# Nanobody variants against a RelE/ParE family toxin

The target was a bacterial type II toxin-antitoxin system RelE/ParE family toxin.

Target sequence: MNYTIEYYSEEVRLEVDQLPMGMRVRYQHLVERMEIYGSNLGEPHTSPFGDGLFELRIKGSDGIARVFYCTLTGKRIVMLHSFIKKTQKTPSAERKKAETRMKEVKHGW

Starting nanobody sequence: QLQLVESGGGLVQAGGSMRLSCAASRNIADYIVGWHRQAPGKQRELVAKIYLTSTDYADSVKGRFTISRDNTKNTVYLQMNSLKVEDTAVYYCAARPKGEFEAYWGQGTQVTVSS

In silico complex, binder last:
Amino acid sequence: MNYTIEYYSEEVRLEVDQLPMGMRVRYQHLVERMEIYGSNLGEPHTSPFGDGLFELRIKGSDGIARVFYCTLTGKRIVMLHSFIKKTQKTPSAERKKAETRMKEVKHGW
Amino acid sequence: QLQLVESGGGLVQAGGSMRLSCAASRNIADYIVGWHRQAPGKQRELVAKIYLTSTDYADSVKGRFTISRDNTKNTVYLQMNSLKVEDTAVYYCAARPKGEFEAYWGQGTQVTVSS
């Protein structure tokens, strides 16, 4: 049974749909692999941030698209927040936003 | 943008009843709607939720509270009976589309139960 990709909100879905074409093609390829193999594709594609928070990295010509996600029981992967950064270090504000959304998803009602 | 407005809160004696209303600015028939509450010094907790005809309640309010909806008025209600001092809190209405995790929240209404 395949893993299911879900989105925190329609806004997050639109963020990834509006990535530059090269990044969007790579994102789709990585998501297809996650649907088959699960949430951990390994470096350089995914890395854990602790407490169930993960980051998906998509290289492009003008930077790296980064998509934070978490996992839920039942083979569910939830995309929480995405952004493009030209540096390799994730700003604390972007991580905090993803952490807040992860709490909402895991305490879902 | 969906807006939610709670009404019906106030002061009530223990053992009494009160009905809260949550009016939505547009159709929410396909939304999951929940009443939450936050007592002083405590974390906000889900009290009751409704999706289509399915309802669910926190153990602390089962048998005393009833959530219901009137889709012709875009309104969700929380009927609170046999109120206890422990029910004192700010009550919030929240709604989210099925399949999304982000919710829209009202500003809350104070419910105070006196002994």

All structures and binding outcomes described here were computed, not measured.

## The contacts around target Trp109

The first candidate carried p.Arg96Trp + p.Glu102Ile, both in the binder's CDR3 (numbered sequentially along each chain). Arg96 had rested against target Trp109 and hydrogen-bonded to its backbone. Glu102 had lain against target Tyr8, sharing a backbone hydrogen bond with it, near the like charge of target Glu11. Predicted affinity was far lower than for the starting design. No reliable binding pose emerged, and the effects of the two edits could not be separated.

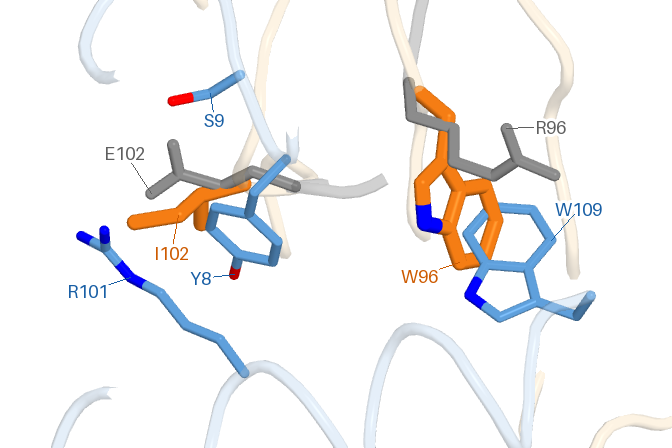
The p.Arg96Trp + p.Glu102Ile variant is laid onto the earlier pose, with old side chains gray, new ones orange, and target Tyr8, Ser9, Arg101 and Trp109 blue. Here and below, any dashes link polar atoms that lie close in one sampled model; a bond that most other predictions lack is treated as absent in the text.

The next candidate, p.Gly34Tyr + p.Arg96Trp, paired the same arginine replacement with an edit in CDR1, where Gly34 had only grazed target Trp109. This combination was expected to hurt greatly. The binder could not be placed with confidence, perhaps because the arginine was gone or because the added rings crowded the target tryptophan.

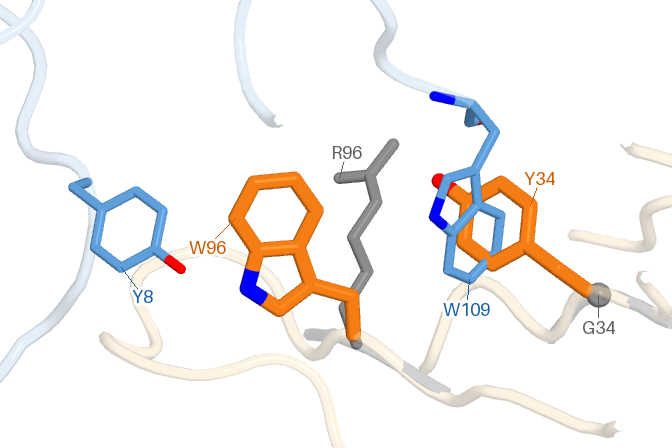
The p.Gly34Tyr + p.Arg96Trp variant is laid onto the earlier pose beside target Tyr8 and Trp109.

The single edit p.Arg96Val put a short, branched side chain in place of the arginine that had held target Trp109. Predicted affinity was again far lower, with no dependable pose. Valine has neither the reach nor the side-chain hydrogen-bond donors of arginine, suggesting that losing these was damaging even without added bulk.

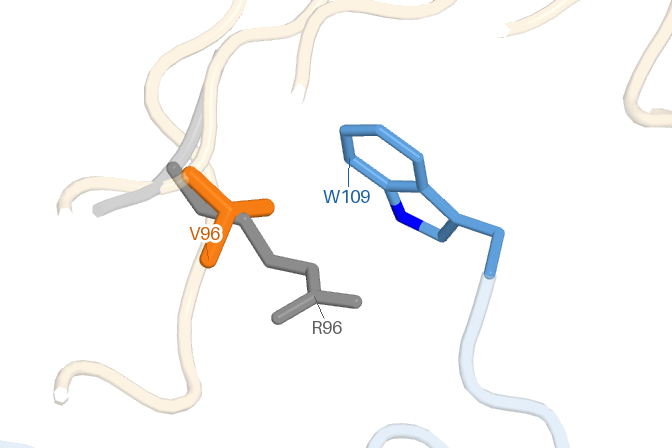
The p.Arg96Val variant is laid onto the earlier pose beside target Trp109.

In p.Arg96Val + p.Phe101Tyr, the valine was joined by a hydroxyl on binder Phe101, which had contacted target Tyr8, Leu72, Val78 and Val105 and made a backbone hydrogen bond with Tyr8. The pair was expected to hurt severely, and the starting design remained the running best. The binding geometry was uncertain, and because the valine alone was so costly, little could be inferred about the tyrosine.

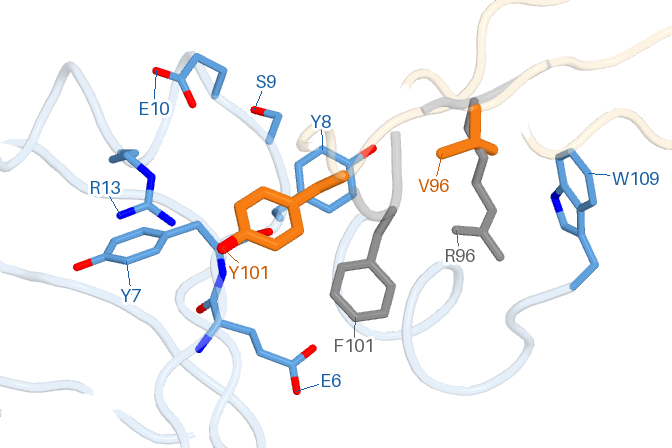
The p.Arg96Val + p.Phe101Tyr variant is laid onto the earlier pose near target Glu6 through Glu10, Arg13 and Trp109.

## CDR3 along target Tyr7 and Tyr8

The candidate p.Glu100Phe + p.Glu102Leu replaced two acidic binder residues. Glu100 had sat near target Glu10, while Glu102 had bonded to the backbone of target Tyr8, close to target Glu11. Predicted affinity was higher, and this became the running best. Phe100 lay against target Tyr7, Ser9, Glu10 and Arg13. Leu102 kept the backbone bond and touched target Tyr8 and Ser9, and binder Gly99 gained a backbone hydrogen bond with target Tyr7. Broader packing and less charge repulsion were both plausible reasons, although this candidate alone could not apportion the credit.

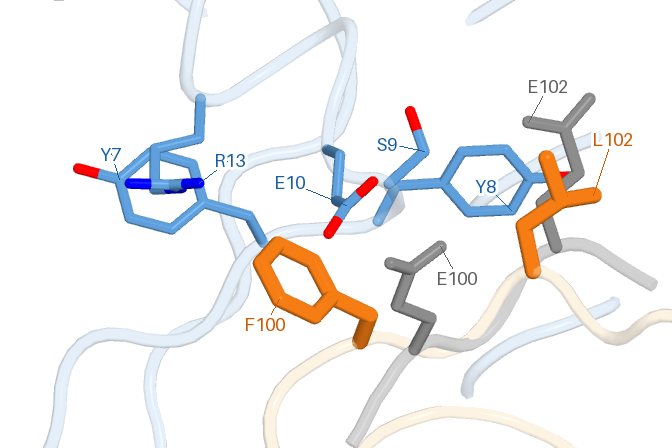
The edits p.Glu100Phe + p.Glu102Leu are shown with target Tyr7, Tyr8, Ser9, Glu10 and Arg13.

On that background, p.Leu102Glu restored glutamate where leucine had touched target Tyr8 and Ser9. The edit was expected to help and was carried forward. Glutamate made the same contacts, including the backbone bond. Binder Phe100 traded target Arg13 for Tyr8, and Gly99 lost its bond to target Tyr7. These shifts did not readily explain the gain, though a polar residue may have suited position 102 better. The running best now differed from the start only by p.Glu100Phe, which identified that edit as the useful half of the earlier pair.

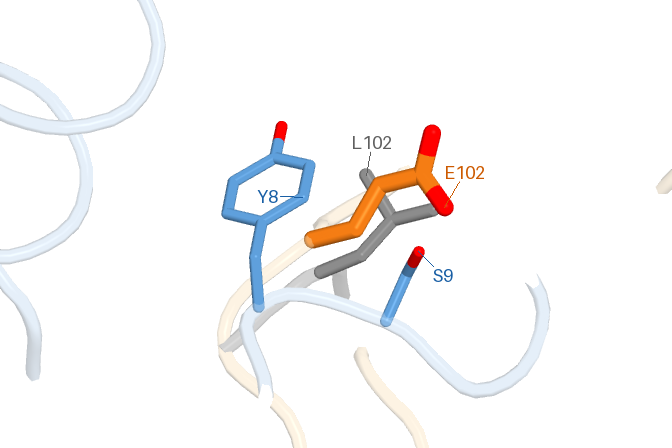
The edit p.Leu102Glu is shown with target Tyr8 and Ser9.

Next, p.Phe100Arg + p.Phe101Leu replaced two adjacent aromatic residues. Phe100 had covered target Tyr7 through Glu10, and Phe101 had contacted target Glu6, Tyr8, Leu72, Val78 and Val105. Predicted affinity was much lower than for the running best. No trustworthy pose was obtained. Loss of the broad ring surfaces was a likely cause, but neither edit could be blamed individually.

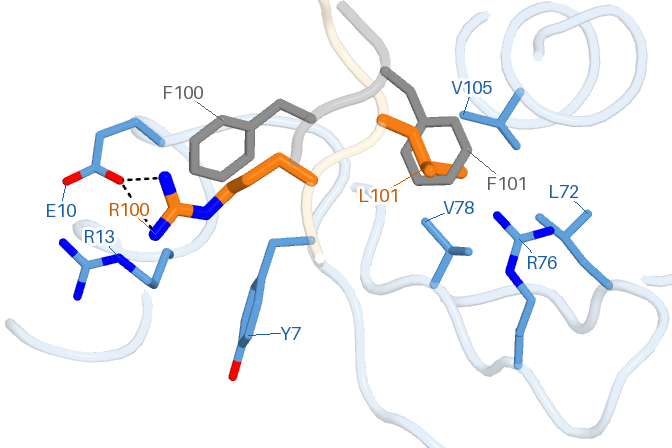
The edits p.Phe100Arg + p.Phe101Leu are shown with target Tyr7, Glu10, Arg13, Leu72, Arg76, Val78 and Val105.

The edit p.Phe101Trp enlarged the ring that had met target Glu6, Tyr8 and the hydrophobic patch of Leu72, Val78 and Val105. With higher predicted affinity, this candidate became the running best. Trp101 retained the patch, reached target Gly108 and hydrogen-bonded to target Glu6. It no longer packed against target Tyr8, but its backbone bonded with both Tyr7 and Tyr8. Binder Gly99 regained its bond to target Tyr7, and Phe100 exchanged target Tyr8 for Arg13. The indole probably suited this site because it combines a larger nonpolar surface with an NH group able to donate a hydrogen bond.

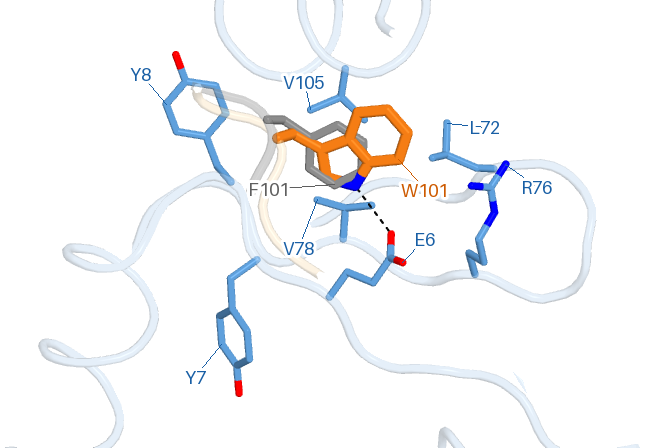
The edit p.Phe101Trp is shown with target Glu6, Tyr7, Tyr8, Leu72, Arg76, Val78 and Val105.

With p.Glu102Ser, a small neutral residue replaced the glutamate lying against target Tyr8 and Ser9. Predicted affinity was essentially unchanged, and the running best kept glutamate. Serine preserved the packing and the backbone bond to Tyr8, so neither negative charge nor a long side chain appeared necessary.

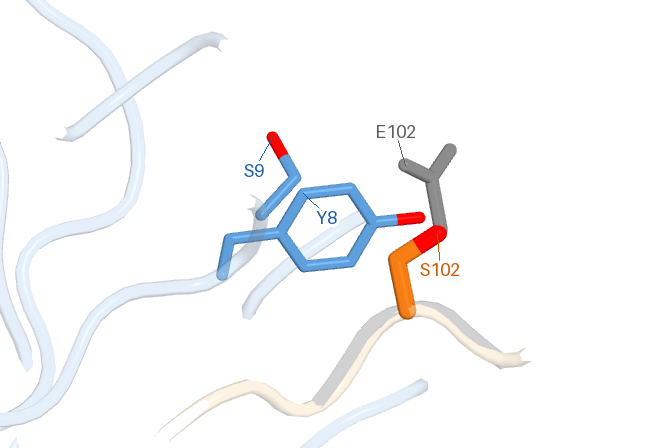
The edit p.Glu102Ser is shown with target Tyr8 and Ser9.

The candidate p.Phe100Asn placed a small amide where the ring had spanned target Tyr7, Ser9, Glu10 and Arg13. It was expected to hurt substantially. Asn100 touched only Ser9. Since asparagine is also uncharged, the value of phenylalanine probably lay in the surface it covered, beyond any relief of repulsion from target Glu10.

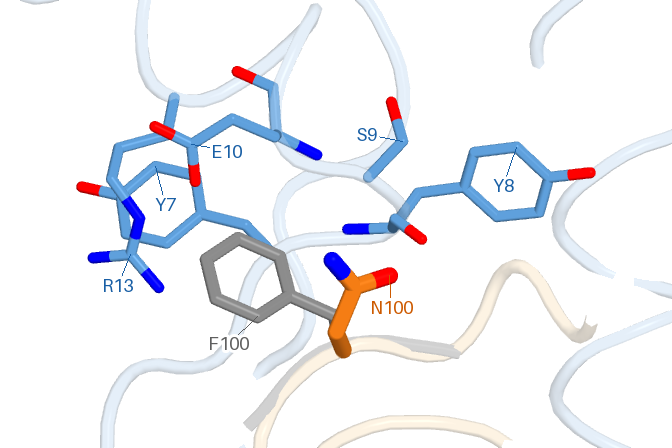
The edit p.Phe100Asn is shown with target Tyr7, Tyr8, Ser9, Glu10 and Arg13.

In p.Gly99Tyr, a large side chain was added to the binder glycine whose backbone had bonded with target Tyr7. The result was a far lower predicted affinity. Tyr99 made only glancing contact with Tyr7, and both it and binder Trp101 lacked their former backbone bonds to that residue, although Phe100 picked up target Tyr8. Glycine may have allowed a loop conformation that aligned the two backbones.

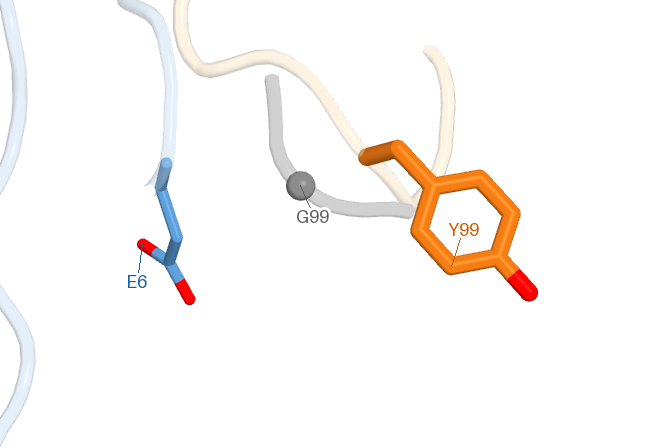
The edit p.Gly99Tyr is shown with target Glu6.

## The flanks of CDR3

The edit p.Ala94Phe enlarged a small binder residue that had sat against target Trp109. Predicted affinity was lower. Phe94 found no steady contact with the target, and binder Ile32, His36 and Arg96 lost their packing against Trp109, which now touched binder Asp56. The added ring probably took up room that the target tryptophan needed, displacing it.

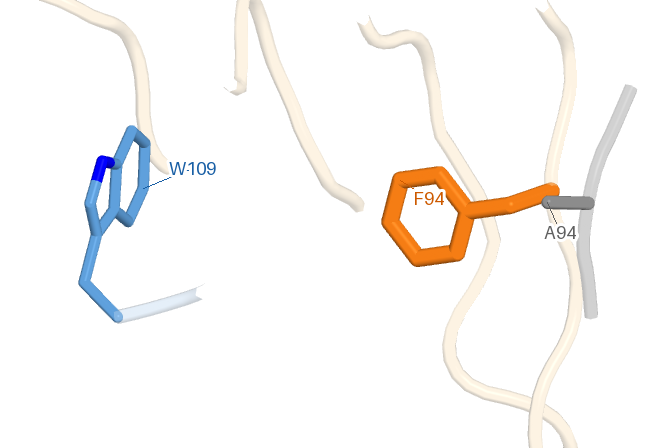
The edit p.Ala94Phe is shown with target Trp109.

On the other flank, p.Glu102Trp introduced an indole where glutamate had contacted target Tyr8 and Ser9. This was expected to hurt greatly. No convincing pose was found, so crowding beside the paired backbones remained only a possible explanation.

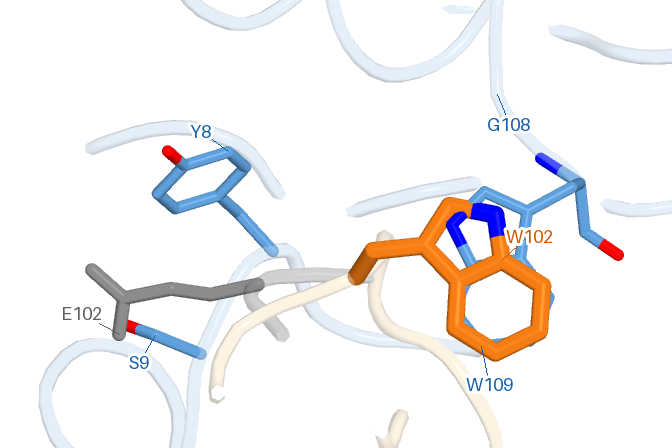
The p.Glu102Trp variant is laid onto the earlier pose near target Tyr8, Ser9, Gly108 and Trp109.

The candidate p.Arg96Ser shortened the side chain that had both packed against target Trp109 and bonded to its backbone. Its predicted affinity was far below that of the running best. Ser96 still touched Trp109 but made no hydrogen bond to it. Binder Lys49 also lost its bond to that backbone, and Trp101 lost contact with target Gly108, suggesting that arginine helped position this end of the target chain.

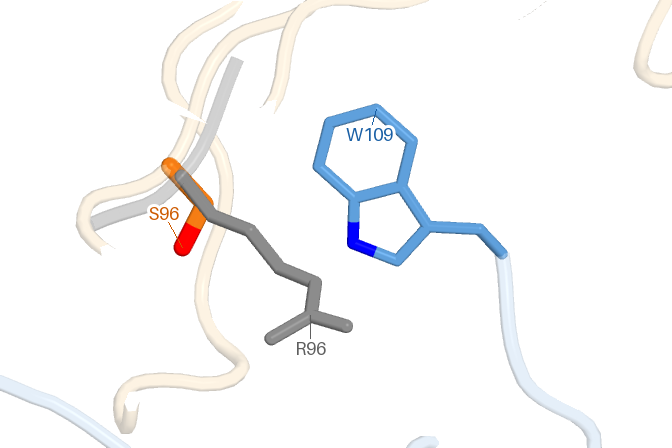
The edit p.Arg96Ser is shown with target Trp109.

With p.Arg96Lys, another positively charged residue took the place of the arginine bonded to target Trp109. Predicted affinity was much lower here too. Lysine kept the packing but not the hydrogen bond. Charge alone therefore seemed insufficient, and the reach and geometry of the guanidinium group probably mattered, consistent with every replacement tried at this position.

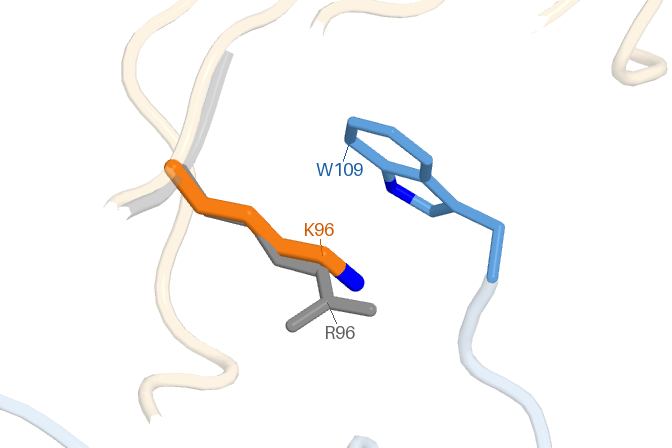
The edit p.Arg96Lys is shown with target Trp109.

The edit p.Glu102Gly removed the side chain that had rested on target Tyr8 and Ser9. It was expected to hurt severely. Gly102 kept the backbone bond to Tyr8 but lost the packing, and binder Gly99 and Trp101 lost their bonds to target Tyr7. Phe100 shifted from target Arg13 to Tyr8, while the backbone of binder Ala103 gained a bond to target Glu104. Given that serine was tolerated, glycine may have left the loop too flexible to hold its alignment.

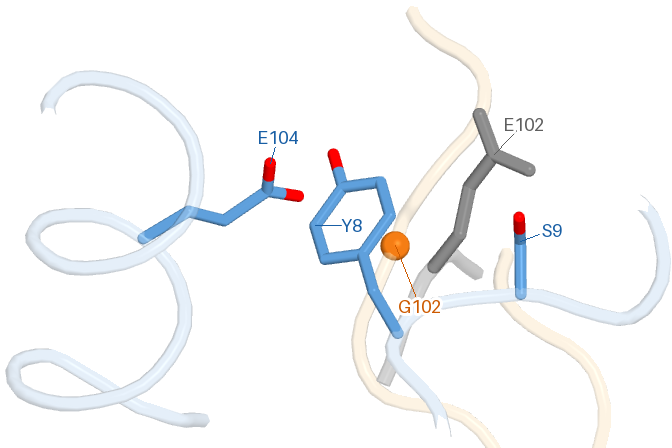
The edit p.Glu102Gly is shown with target Tyr8, Ser9 and Glu104.

## The interface as a whole

The best design overall carried p.Glu100Phe + p.Phe101Trp. Its predicted affinity was far higher than that of the start, and its interface was modelled with confidence.

Final sequence: QLQLVESGGGLVQAGGSMRLSCAASRNIADYIVGWHRQAPGKQRELVAKIYLTSTDYADSVKGRFTISRDNTKNTVYLQMNSLKVEDTAVYYCAARPKGFWEAYWGQGTQVTVSS

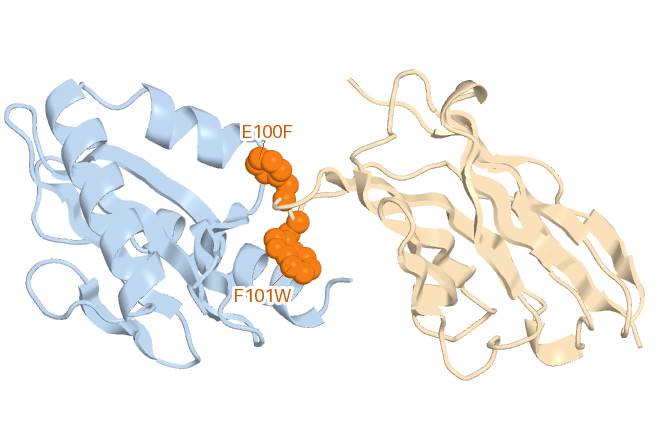
The final complex is shown with the target pale blue, the binder pale orange, and the side chains changed by p.Glu100Phe + p.Phe101Trp as orange spheres.

The predictions favored a binder that cradled target Trp109 with Ile32, His36, Leu46, Lys49, Ala94 and Arg96, with Lys49 and Arg96 bonding to its backbone. Arginine was preferred at position 96, even over lysine, and alanine at 94 appeared to leave room for the target's ring.

They also favored a CDR3 backbone paired with target Tyr7 and Tyr8. That meant glycine at 99, phenylalanine at 100 to cover target Tyr7, Ser9, Glu10 and Arg13, and tryptophan at 101 to meet the hydrophobic patch while bonding to target Glu6. Position 102 was best served by a polar side chain, either glutamate or serine. The changes to avoid, on these predictions, were replacing Arg96, adding bulk at 94 or 99, putting an acidic or small polar residue at 100, and placing leucine, tryptophan or glycine at 102.